The target is a GerMN domain-containing protein from a Sphingobacteriales bacterium.

Target sequence: MKKLFYIFTAISVLSCSNNADNNANEPVTNDTLAFGENAGDTLYFWNVNNEKSTRTKVLTDEVSNPNVQAIINGLNMVYPDILIRFSNITNDTLNVSIPQSEKLTQQIGTSGAAQFFATACVNLFEAHGINYIHFDFTAGDHAKPGIFSRQQFADIKEVK

Starting minibinder sequence: MENPMRNLYGATLEEIKEAIEEMKEEIAKENPEAGEILEKILKYMDKGDMEKVKEELEKLKKFGSKDPKIKAFLLRVLVAMYENLEN

The two are predicted to dock like this:
């Protein structure tokens, strides 16, 4: 059993405390950032092949600065069993959670988890001002919580 | 009723076809032209003509800009098709 699992359990206790203090802020922040429903016609999506290090733009609208919630909404449409929730942005780090992580950590294998994170990160890094993404969830056999940098995906090349 | 925007990641081509059939009736009620395009997609899938399927899917984009349901459907179908045809 990895020690990161216990560390994120303790963060869950802190999240309960923060949720008590931050529930009004986080729900209001999520409502303010819920532009995805109001901006749903401006979303575009990158389909990523992690093994080939390629990305293809599935919807080619000319959205130059999509907001984070709109990107999360698109990811959740593609992966409805692995829901990402916005938590906050601290400096240039986007913090998100995956409240129901069992599909990600137990059911799609290590390659599937890597493919999910590559797709999620490549799309989320379309938001301006984000250089790191922190995923918070309960660790499992094939995935653990962690931080991804924009540079980790710099090698993924656009193809048609 | 279950969500008509069914989960398509990891879907087979037959499951993608079933999803298109389910959504066609709902989409065609409000947008008959989009419904006709979906009929062509199903026909070309039956023939295995995936180039024509891609061409017809591109025609649906103009309806997706004003209809979030069509955009979400397009997103799921295109991602699933790319997973089946290019991997």
């Amino acid at each position: 059993m990895k020690k990161l699992f216990y560390i994120f359990t303790a963060i869950s206790v802190l999240s309960c405390s923060n949720n008590a203090d931050n529930n009004a802020n986080e729900p209001v922040t999520n409502d303010t950032l819920a532009f995805g429903e109001n901006a749903g016609d401006t979303l575009y999506f990158w389909n990523v092949n992690n093994e080939k290090s390629t990305r293809t733009k599935v919807l080619t609208d000319e959205v130059s600065n999509p907001n984070v919630q709109a990107i999360i909404n698109g990811l959740n449409m593609v992966y409805p069993d692995i829901l990402i929730r916005f938590s906050n942005i601290t400096n240039d780090t986007l913090n998100v959670s995956i409240p129901q992580s069992e599909k990600l950590t137990q059911q799609i294998g290590t390659s599937g988890a890597a493919q999910f994170f590559a797709t999620a990160c490549v799309n989320l890094f379309e938001a301006h001002g984000i250089n790191y993404i922190h995923f918070d969830f309960t660790a499992g056999d094939h995935a653990k919580p962690g931080i991804f940098s924009r540079q980790q995906f710099a090698d993924i090349k656009e193809v048609k | 009723m279950e969500n008509p925007m069914r989960n398509l990641y990891g879907a087979t081509l037959e499951e993608i076809k079933e999803a298109i059939e389910e959504m066609k009736e709902e989409i065609a009620k409000e947008n008959p032209e989009a419904g006709e395009i979906l009929e062509k997609i199903l026909k070309y899938m039956d023939k295995g003509d995936m180039e024509k399927v891609k061409e017809e899917l591109e025609k649906l984009k103009k309806f997706g800009s004003k209809d979030p349901k069509i955009k979400a459907f397009l997103l799921r179908v295109l991602v699933a098709m790319y997973e089946n045809l290019e991997n």

All structures and shifts in binding described here are computed predictions, and none has been checked by experiment.

Trial 1. Is changing the binder's Asn7 to Gly and Asn87 to Gln expected to increase its affinity for the target?

Prediction: Yes, an increase is expected. The starting design has no reliable placement on the target, whereas this variant does. Both positions lie in loops, with Gly7 grazing the target's Val78 and Pro80, and Gln87 its Lys52. Glycine may free the backbone to settle, but such faint contacts do not explain the gain. The variant becomes the template, the best design so far, on which the next changes are made and judged.

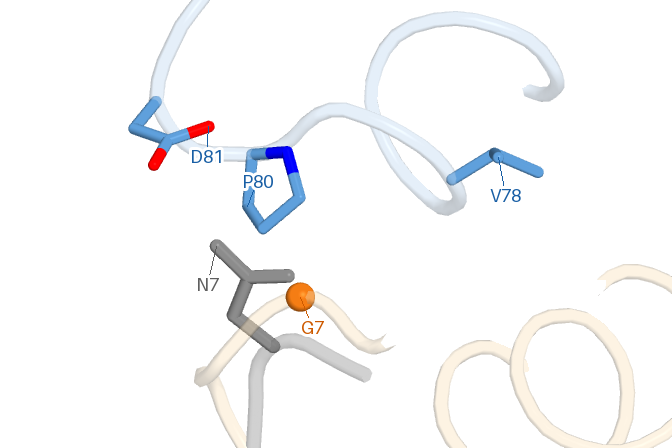
Asn7 to Gly near the target's Val78, Pro80 and Asp81, with the old side chain gray, the new one orange and target residues blue. The close-ups each come from a single predicted structure, whose polar contacts are dashed; a bond that most other predictions lack is treated as absent in the text.

Trial 2. What is the predicted verdict on Ser65 to Arg with Pro68 to Arg: tighter, looser or the same binding?

Prediction: Tighter. Neither original residue has a lasting contact with the target. Arg65, in the binder's third helix, forms a salt bridge with the target's Asp61, while Arg68, in the fourth, brushes its Glu37 and Met77. Long, positive side chains plausibly suit this acidic region, though their separate contributions are unknown. Both join the template.

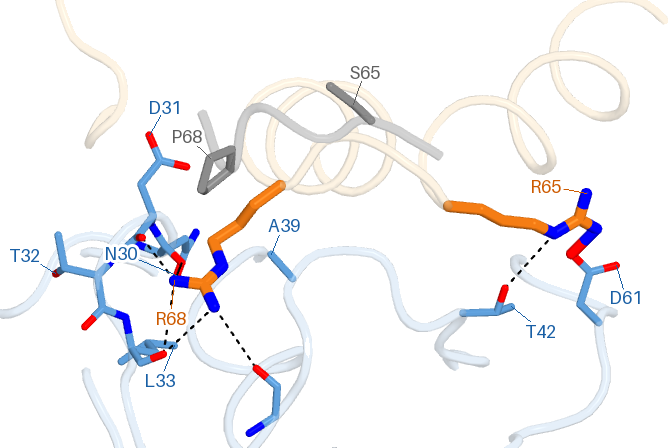
Ser65 to Arg and Pro68 to Arg near the target's Glu37 and Asp61, with the old binder overlaid on the new pose.

Trial 3. Is the binder predicted to be worse than the template after Arg6 to Lys, Lys61 to Glu and Leu75 to Tyr?

Prediction: Yes, it binds far worse, and its placement becomes uncertain. In the template, Leu75 of the fourth helix nestles among the target's Phe45, Leu59, Gly74, Met77 and Val78, where tyrosine may be too large and polar. Lys61 of the third helix hydrogen-bonds to the backbone of the target's Lys57 and lies against its Val58 and Leu59. Glutamate could not donate that bond and would bring negative charge near the target's Asp61. Arg6, in a loop, only skims the target's Pro80. The template stays.

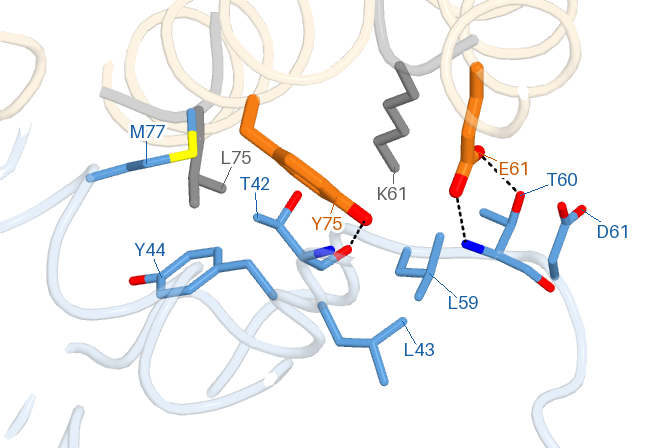
Leu75 to Tyr and Lys61 to Glu beside the target's Leu59, Asp61 and Met77.

Trial 4. In the model, does Arg76 to Met with Glu86 to Lys improve binding, or is it a liability?

Prediction: It is a large liability, leaving no dependable pose. In the template's fourth helix, Arg76 leans on the target's Met77 and hydrogen-bonds to its backbone, which a methionine side chain cannot do. Glu86 hydrogen-bonds to the target's Asn49 and Thr56 and, through the backbone, to Lys52. Lysine there could be repelled by Lys52. Either change might be responsible, and neither is kept.

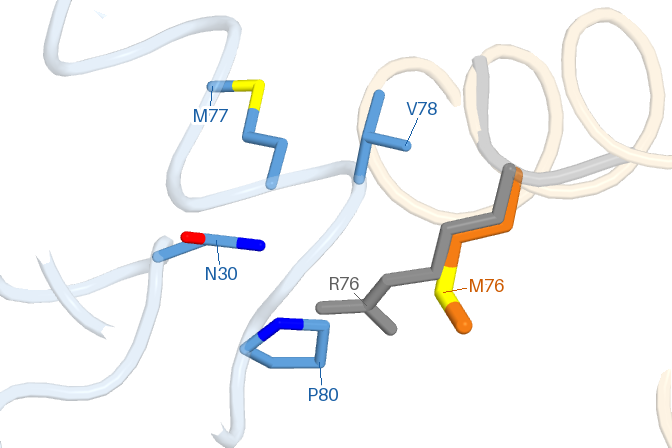
Arg76 to Met near the target's Met77, Val78 and Pro80, with the variant overlaid on the earlier pose.

Trial 5. Is the variant with Tyr82 to Ala and Glu83 to Gln predicted to hold the target more tightly?

Prediction: Seemingly yes. Both positions are in the fourth helix. Tyr82 lies across the target's Asn47, Thr56 and Val58, while Ala82 touches only Asn47. Glu83 hardly reaches Asn47, but Gln83 hydrogen-bonds to it. Removing the ring may let the helix sit more comfortably, with the amide supplying a better polar match. Although the binder's Tyr9 loses contact with the target's Lys103, both changes enter the template.

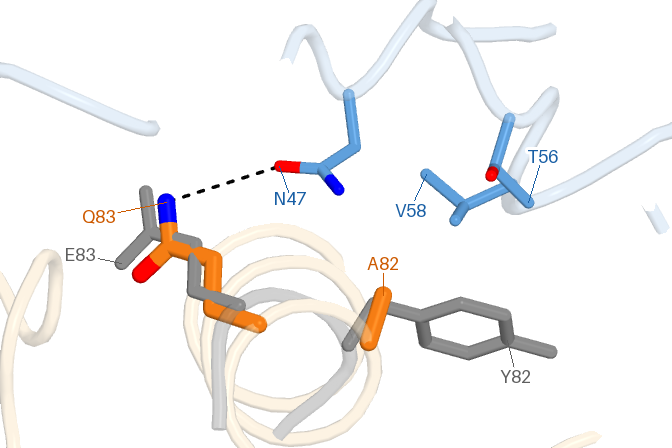
Tyr82 to Ala and Glu83 to Gln facing the target's Asn47, Thr56 and Val58.

Trial 6. Would you expect Tyr9 to Asp with Ala72 to Gln to help the binder engage the target?

Prediction: No, it should greatly hinder engagement. Tyr9, in a binder loop, rests against the target's Tyr79 and Asp81 and hydrogen-bonds to the latter. Asp9 holds none of these contacts, perhaps because it is short and shares Asp81's charge. Gln72, in the fourth helix, still meets the target's Met77, though it may be more crowded than alanine. The binder's Arg65 also loses its salt bridge. The template is unchanged.

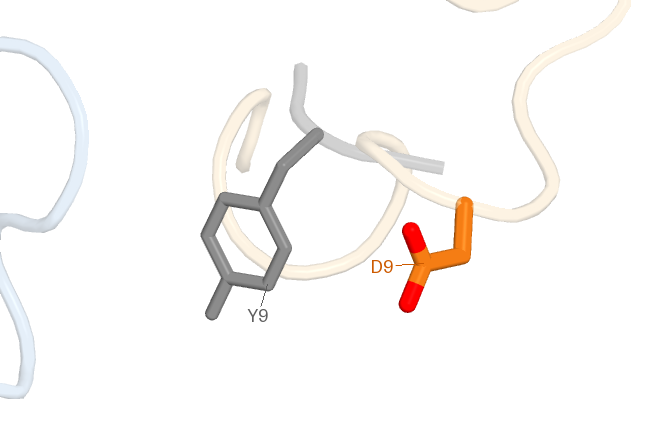
Tyr9 to Asp, with the old binder overlaid on the new pose and no target residue close enough to draw.

Trial 7. Is Ala82 to Asn with Gln83 to Lys expected to increase affinity?

Prediction: No, a large decrease is expected. Asn82 still touches the target's Asn47, but Lys83 gives up glutamine's hydrogen bond to it and finds no other partner. The binder's Glu86 also loses its bonds to the target's Asn47 and Lys52. This suggests a disrupted polar network at the helix end, which the return of the binder's Tyr9 to the target's Lys103 does not offset. Both changes are dropped.

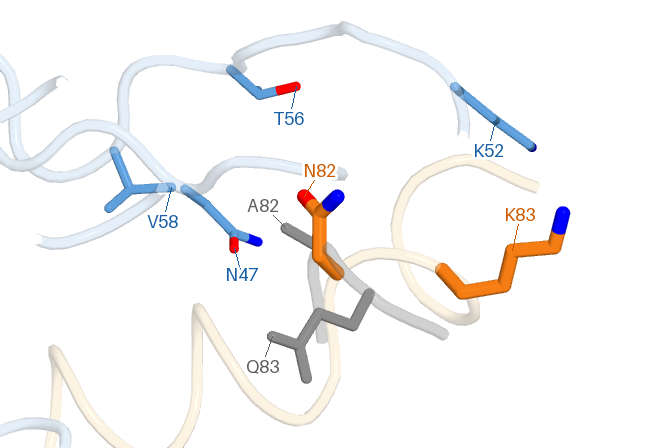
Ala82 to Asn and Gln83 to Lys near the target's Asn47, Lys52, Thr56 and Val58.

Trial 8. For Gly7 to Asn with Arg68 to Pro, is the computed binding tighter, looser or the same?

Prediction: Much looser. Both changes restore starting residues. Asn7 presses more fully against the target's Pro80, but the nearby binder residue Tyr9 comes away from the target's Asp81. Pro68 loses arginine's light contacts with the target's Asn73 and Met77. Loop flexibility or helix geometry may matter more here than direct contact. The template keeps Gly7 and Arg68.

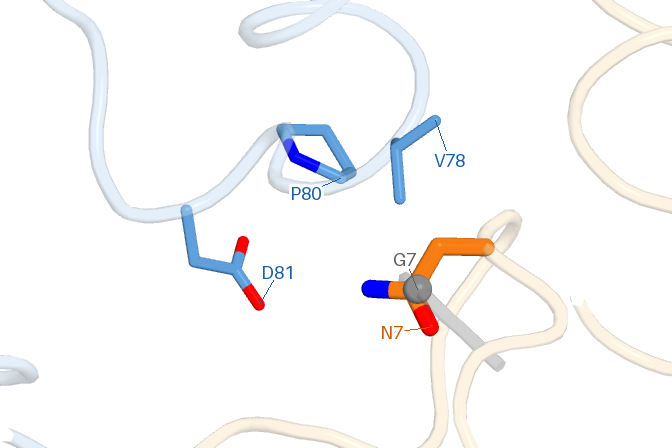
Gly7 to Asn beside the target's Val78, Pro80 and Asp81.

Trial 9. Do Lys61 to Ile and Gln83 to His make a worse predicted binder than the template?

Prediction: Yes, it binds far worse. Ile61 stays against the target's Leu59 but cannot form the hydrogen bond that lysine now makes to the backbone of Thr60. His83 only grazes the target's Asn47, where glutamine is hydrogen-bonded, and the binder's Tyr9 parts from the target's Asp81. Proximity seems a poor substitute for these polar links. The template stands.

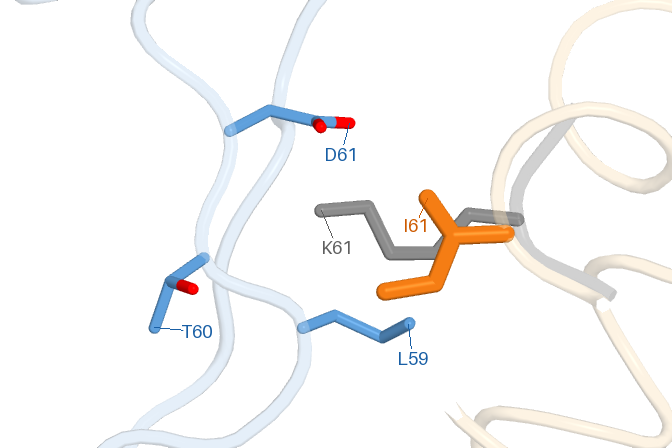
Lys61 to Ile next to the target's Leu59, Thr60 and Asp61.

Trial 10. Is Tyr9 to Phe with Leu75 to Ile a predicted improvement or a liability?

Prediction: It is a large liability, and the binder shifts position. Without the hydroxyl, Phe9 leaves the target's Asp81 and lies against its Tyr79 and Gln115. Ile75 retains the target's Phe45 and Leu59 but loses Met77. Isoleucine branches closer to the backbone than leucine, so it may fit this hydrophobic patch less well, although the change is not tested alone. Neither is carried forward.

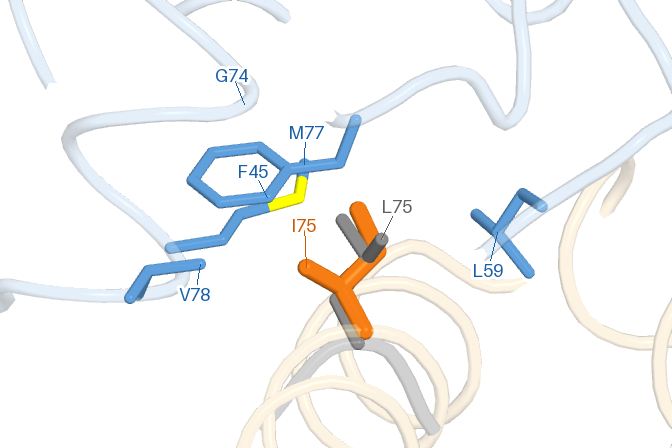
Leu75 to Ile among the target's Phe45, Leu59, Gly74, Met77 and Val78.

Trial 11. Does the modelled variant with Arg76 to Lys and Ala82 to Met hold on more tightly?

Prediction: Seemingly not; its grip loosens greatly. Lys76 still touches the target's Met77 but loses arginine's backbone hydrogen bond and its contact with Pro80. Met82 reaches beyond the target's Asn47 to Thr56 and Val58, as tyrosine did. The pose moves, and binder residues Tyr9 and Val79 gain hydrophobic contacts, but Tyr9 leaves the target's Asp81 and Lys71 leaves its Met77. Bulk at position 82 may displace the helix. The template is retained.

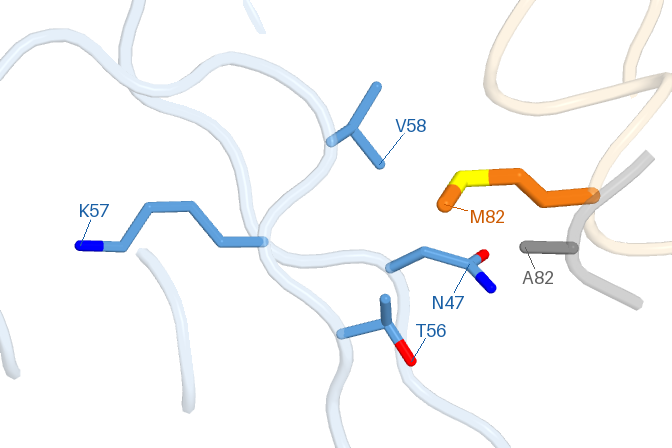
Ala82 to Met facing the target's Asn47, Thr56 and Val58.

Trial 12. Would you expect Tyr9 to Asp with Lys61 to Arg to help engagement?

Prediction: No, it should hinder engagement. Asp9 touches the target's Tyr79 but not Asp81. Arg61 keeps the target's Leu59 and trades the Thr60 backbone bond for a salt bridge with Asp61. The binder's Lys71 gains a bond to the target's Asp41 backbone, while its Arg76 leaves Pro80. The decline is milder than in trial 6, which also has Asp9, so Arg61 may compensate here or Gln72 may do extra harm there. Neither change is adopted.

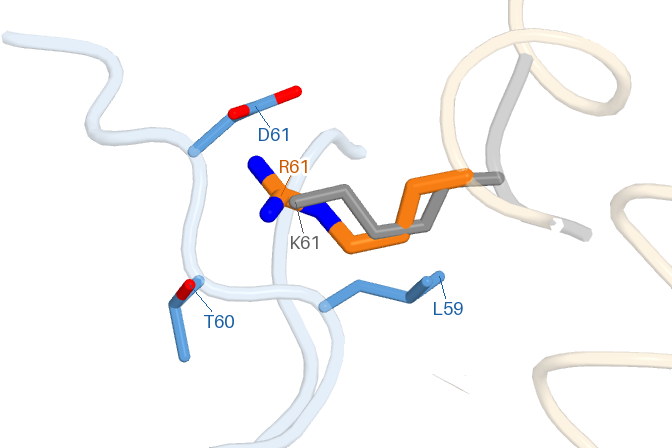
Lys61 to Arg beside the target's Leu59, Thr60 and Asp61.

Trial 13. Is an increase in affinity expected from Leu74 to Phe with Leu78 to Pro?

Prediction: No, a large decrease is expected, and the binder cannot be placed with confidence. Both leucines belong to the fourth helix and cover a target strand, Leu74 at Leu59, and Leu78 at Val58 and Leu59. Proline lacks the backbone hydrogen a helix needs and probably distorts it, while phenylalanine may overfill its space. The template keeps both leucines.

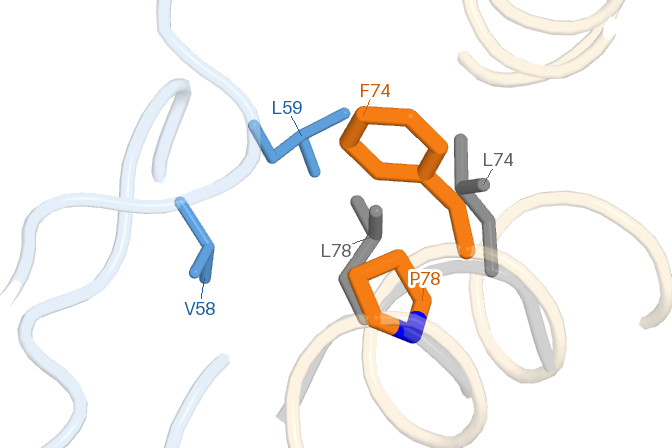
Leu74 to Phe and Leu78 to Pro near the target's Val58 and Leu59, with the variant overlaid on the earlier pose.

Trial 14. With Tyr9 to Lys and Lys71 to Met, is the predicted verdict tighter, looser or the same?

Prediction: Looser. Lys9 keeps none of tyrosine's contacts, despite a charge opposite to the target's Asp81. Met71, in the fourth helix, preserves contact with the target's Met77 but has no amino group to bond to the backbone of Thr42. The pose shifts, and a new contact between the binder's Glu86 and the target's Asn49 apparently falls short of compensating. The template remains.

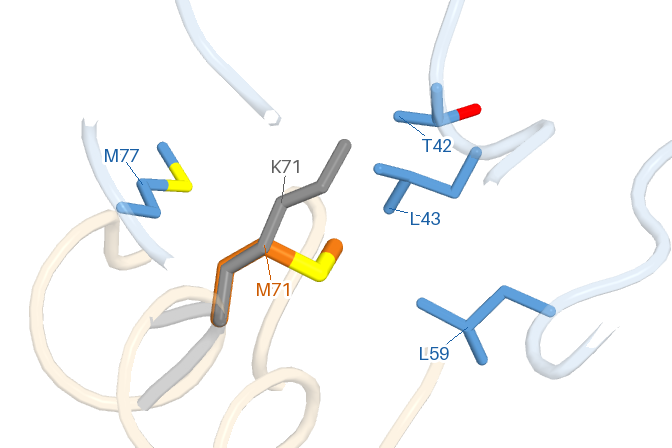
Lys71 to Met near the target's Thr42, Leu43 and Met77, with the old binder overlaid on the new pose.

Trial 15. After Gly7 to Leu and Glu86 to Asp, is the binder computed to be worse than the template?

Prediction: Yes, it binds far worse. Asp86 keeps the backbone bond with the target's Lys52 but loses glutamate's bonds to Asn47 and Asn49, suggesting that reach matters as well as charge. Leu7 finds no lasting partner. The binder shifts, and its Tyr9 moves from the target's Tyr79 and Asp81 to Gln115. Both changes are set aside.

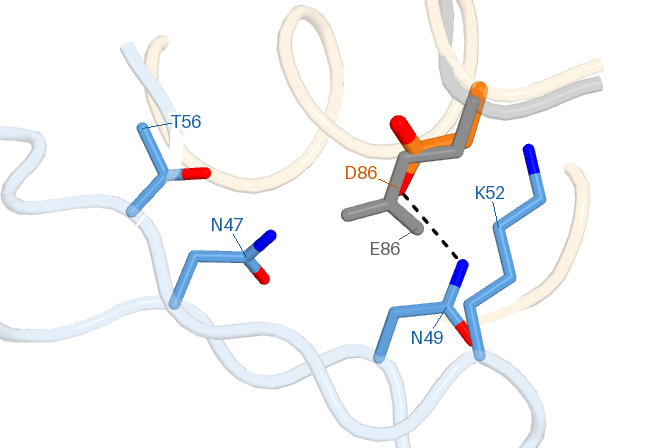
Glu86 to Asp near the target's Asn47, Asn49 and Lys52.

Trial 16. Is Arg68 to Asp with Lys71 to Tyr predicted to improve binding or to be a liability?

Prediction: It is a large liability. Asp68 loses arginine's faint contacts and puts negative charge near an acidic region of the target. Tyr71 touches the target's Met77 without lysine's bond to the Thr42 backbone. As the pose shifts, the binder's Arg65 loses its salt bridge and its Tyr9 leaves the target's Asp81. Positive charge seems better suited here, and the template keeps it.

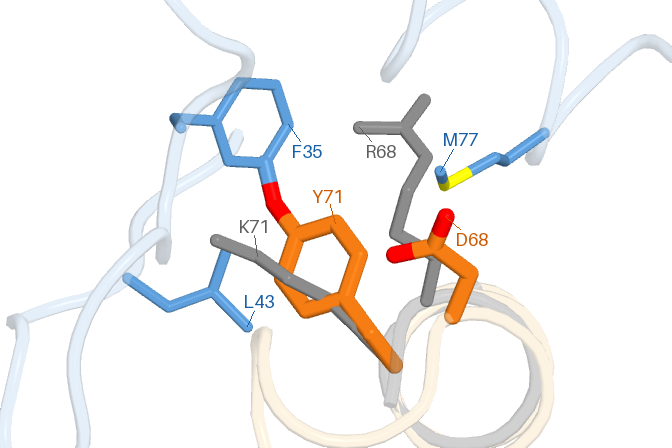
Arg68 to Asp and Lys71 to Tyr near the target's Phe35, Leu43 and Met77, with the old binder overlaid on the new pose.

Trial 17. Is the variant with Glu2 to Asn, Tyr9 to Val and Gly64 to Ala predicted to hold on more tightly?

Prediction: Seemingly yes. Val9 keeps the target's Tyr79 but gives up Asp81, so that hydrogen bond appears dispensable and its loss need not explain the earlier declines. Ala64 lightly touches the target's Leu43 and may steady the third helix. Loop position 2 makes no lasting contact before or after. The binder's Glu86 draws against the target's Asn49, while its Arg76 leaves Pro80. These contacts do not clearly explain the gain. All three changes enter the template.

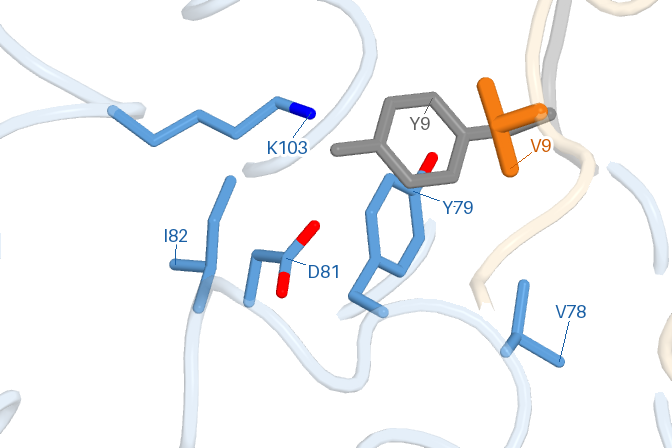
Tyr9 to Val near the target's Val78, Tyr79 and Asp81.

That template is the best design overall, combining the changes of trials 1, 2, 5 and 17. It is predicted to bind far better than the start, with a confidently modelled interface.

Final sequence: MNNPMRGLVGATLEEIKEAIEEMKEEIAKENPEAGEILEKILKYMDKGDMEKVKEELEKLKKFARKDRKIKAFLLRVLVAMAQNLEQ

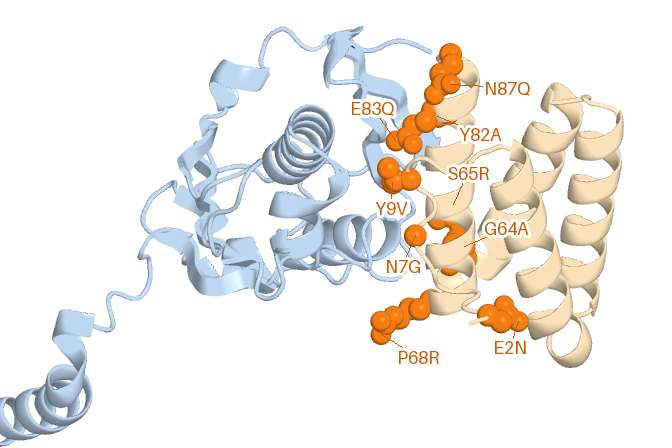
The final complex, with the target pale blue, the binder pale orange and side chains that differ from the start as orange spheres.

The predictions favor a binder whose fourth helix lays medium-sized hydrophobic side chains on this target. Leu75, Leu78 and Val79 cover the patch formed by the target's Phe45, Val58, Leu59, Met77 and Val78, and small Ala72 sits against Met77. At the helix end, they favor small Ala82 with Gln83 and Glu86, which are long enough to hydrogen-bond to the target's Asn47 and, for Glu86, Asn49.

Around that core, they favor long, positive side chains. The binder's Arg65 pairs with the target's Asp61 and bonds to the Asp41 backbone, Lys71 bonds to the backbone at Gly40 and Thr42, Arg76 bonds to that of Met77, and Lys61 rests on Leu43. In the binder's early loop, Gly7 is preferred and Val9 suffices against the target's Tyr79.

Because changes always come in groups, the warnings are inferences. The predictions disfavor proline or aromatic replacements for the core leucines, larger residues at binder positions 7 and 82, charge at 9, acids at 61 and 68, and replacements that give up the hydrogen bonds at 71, 76, 83 and 86.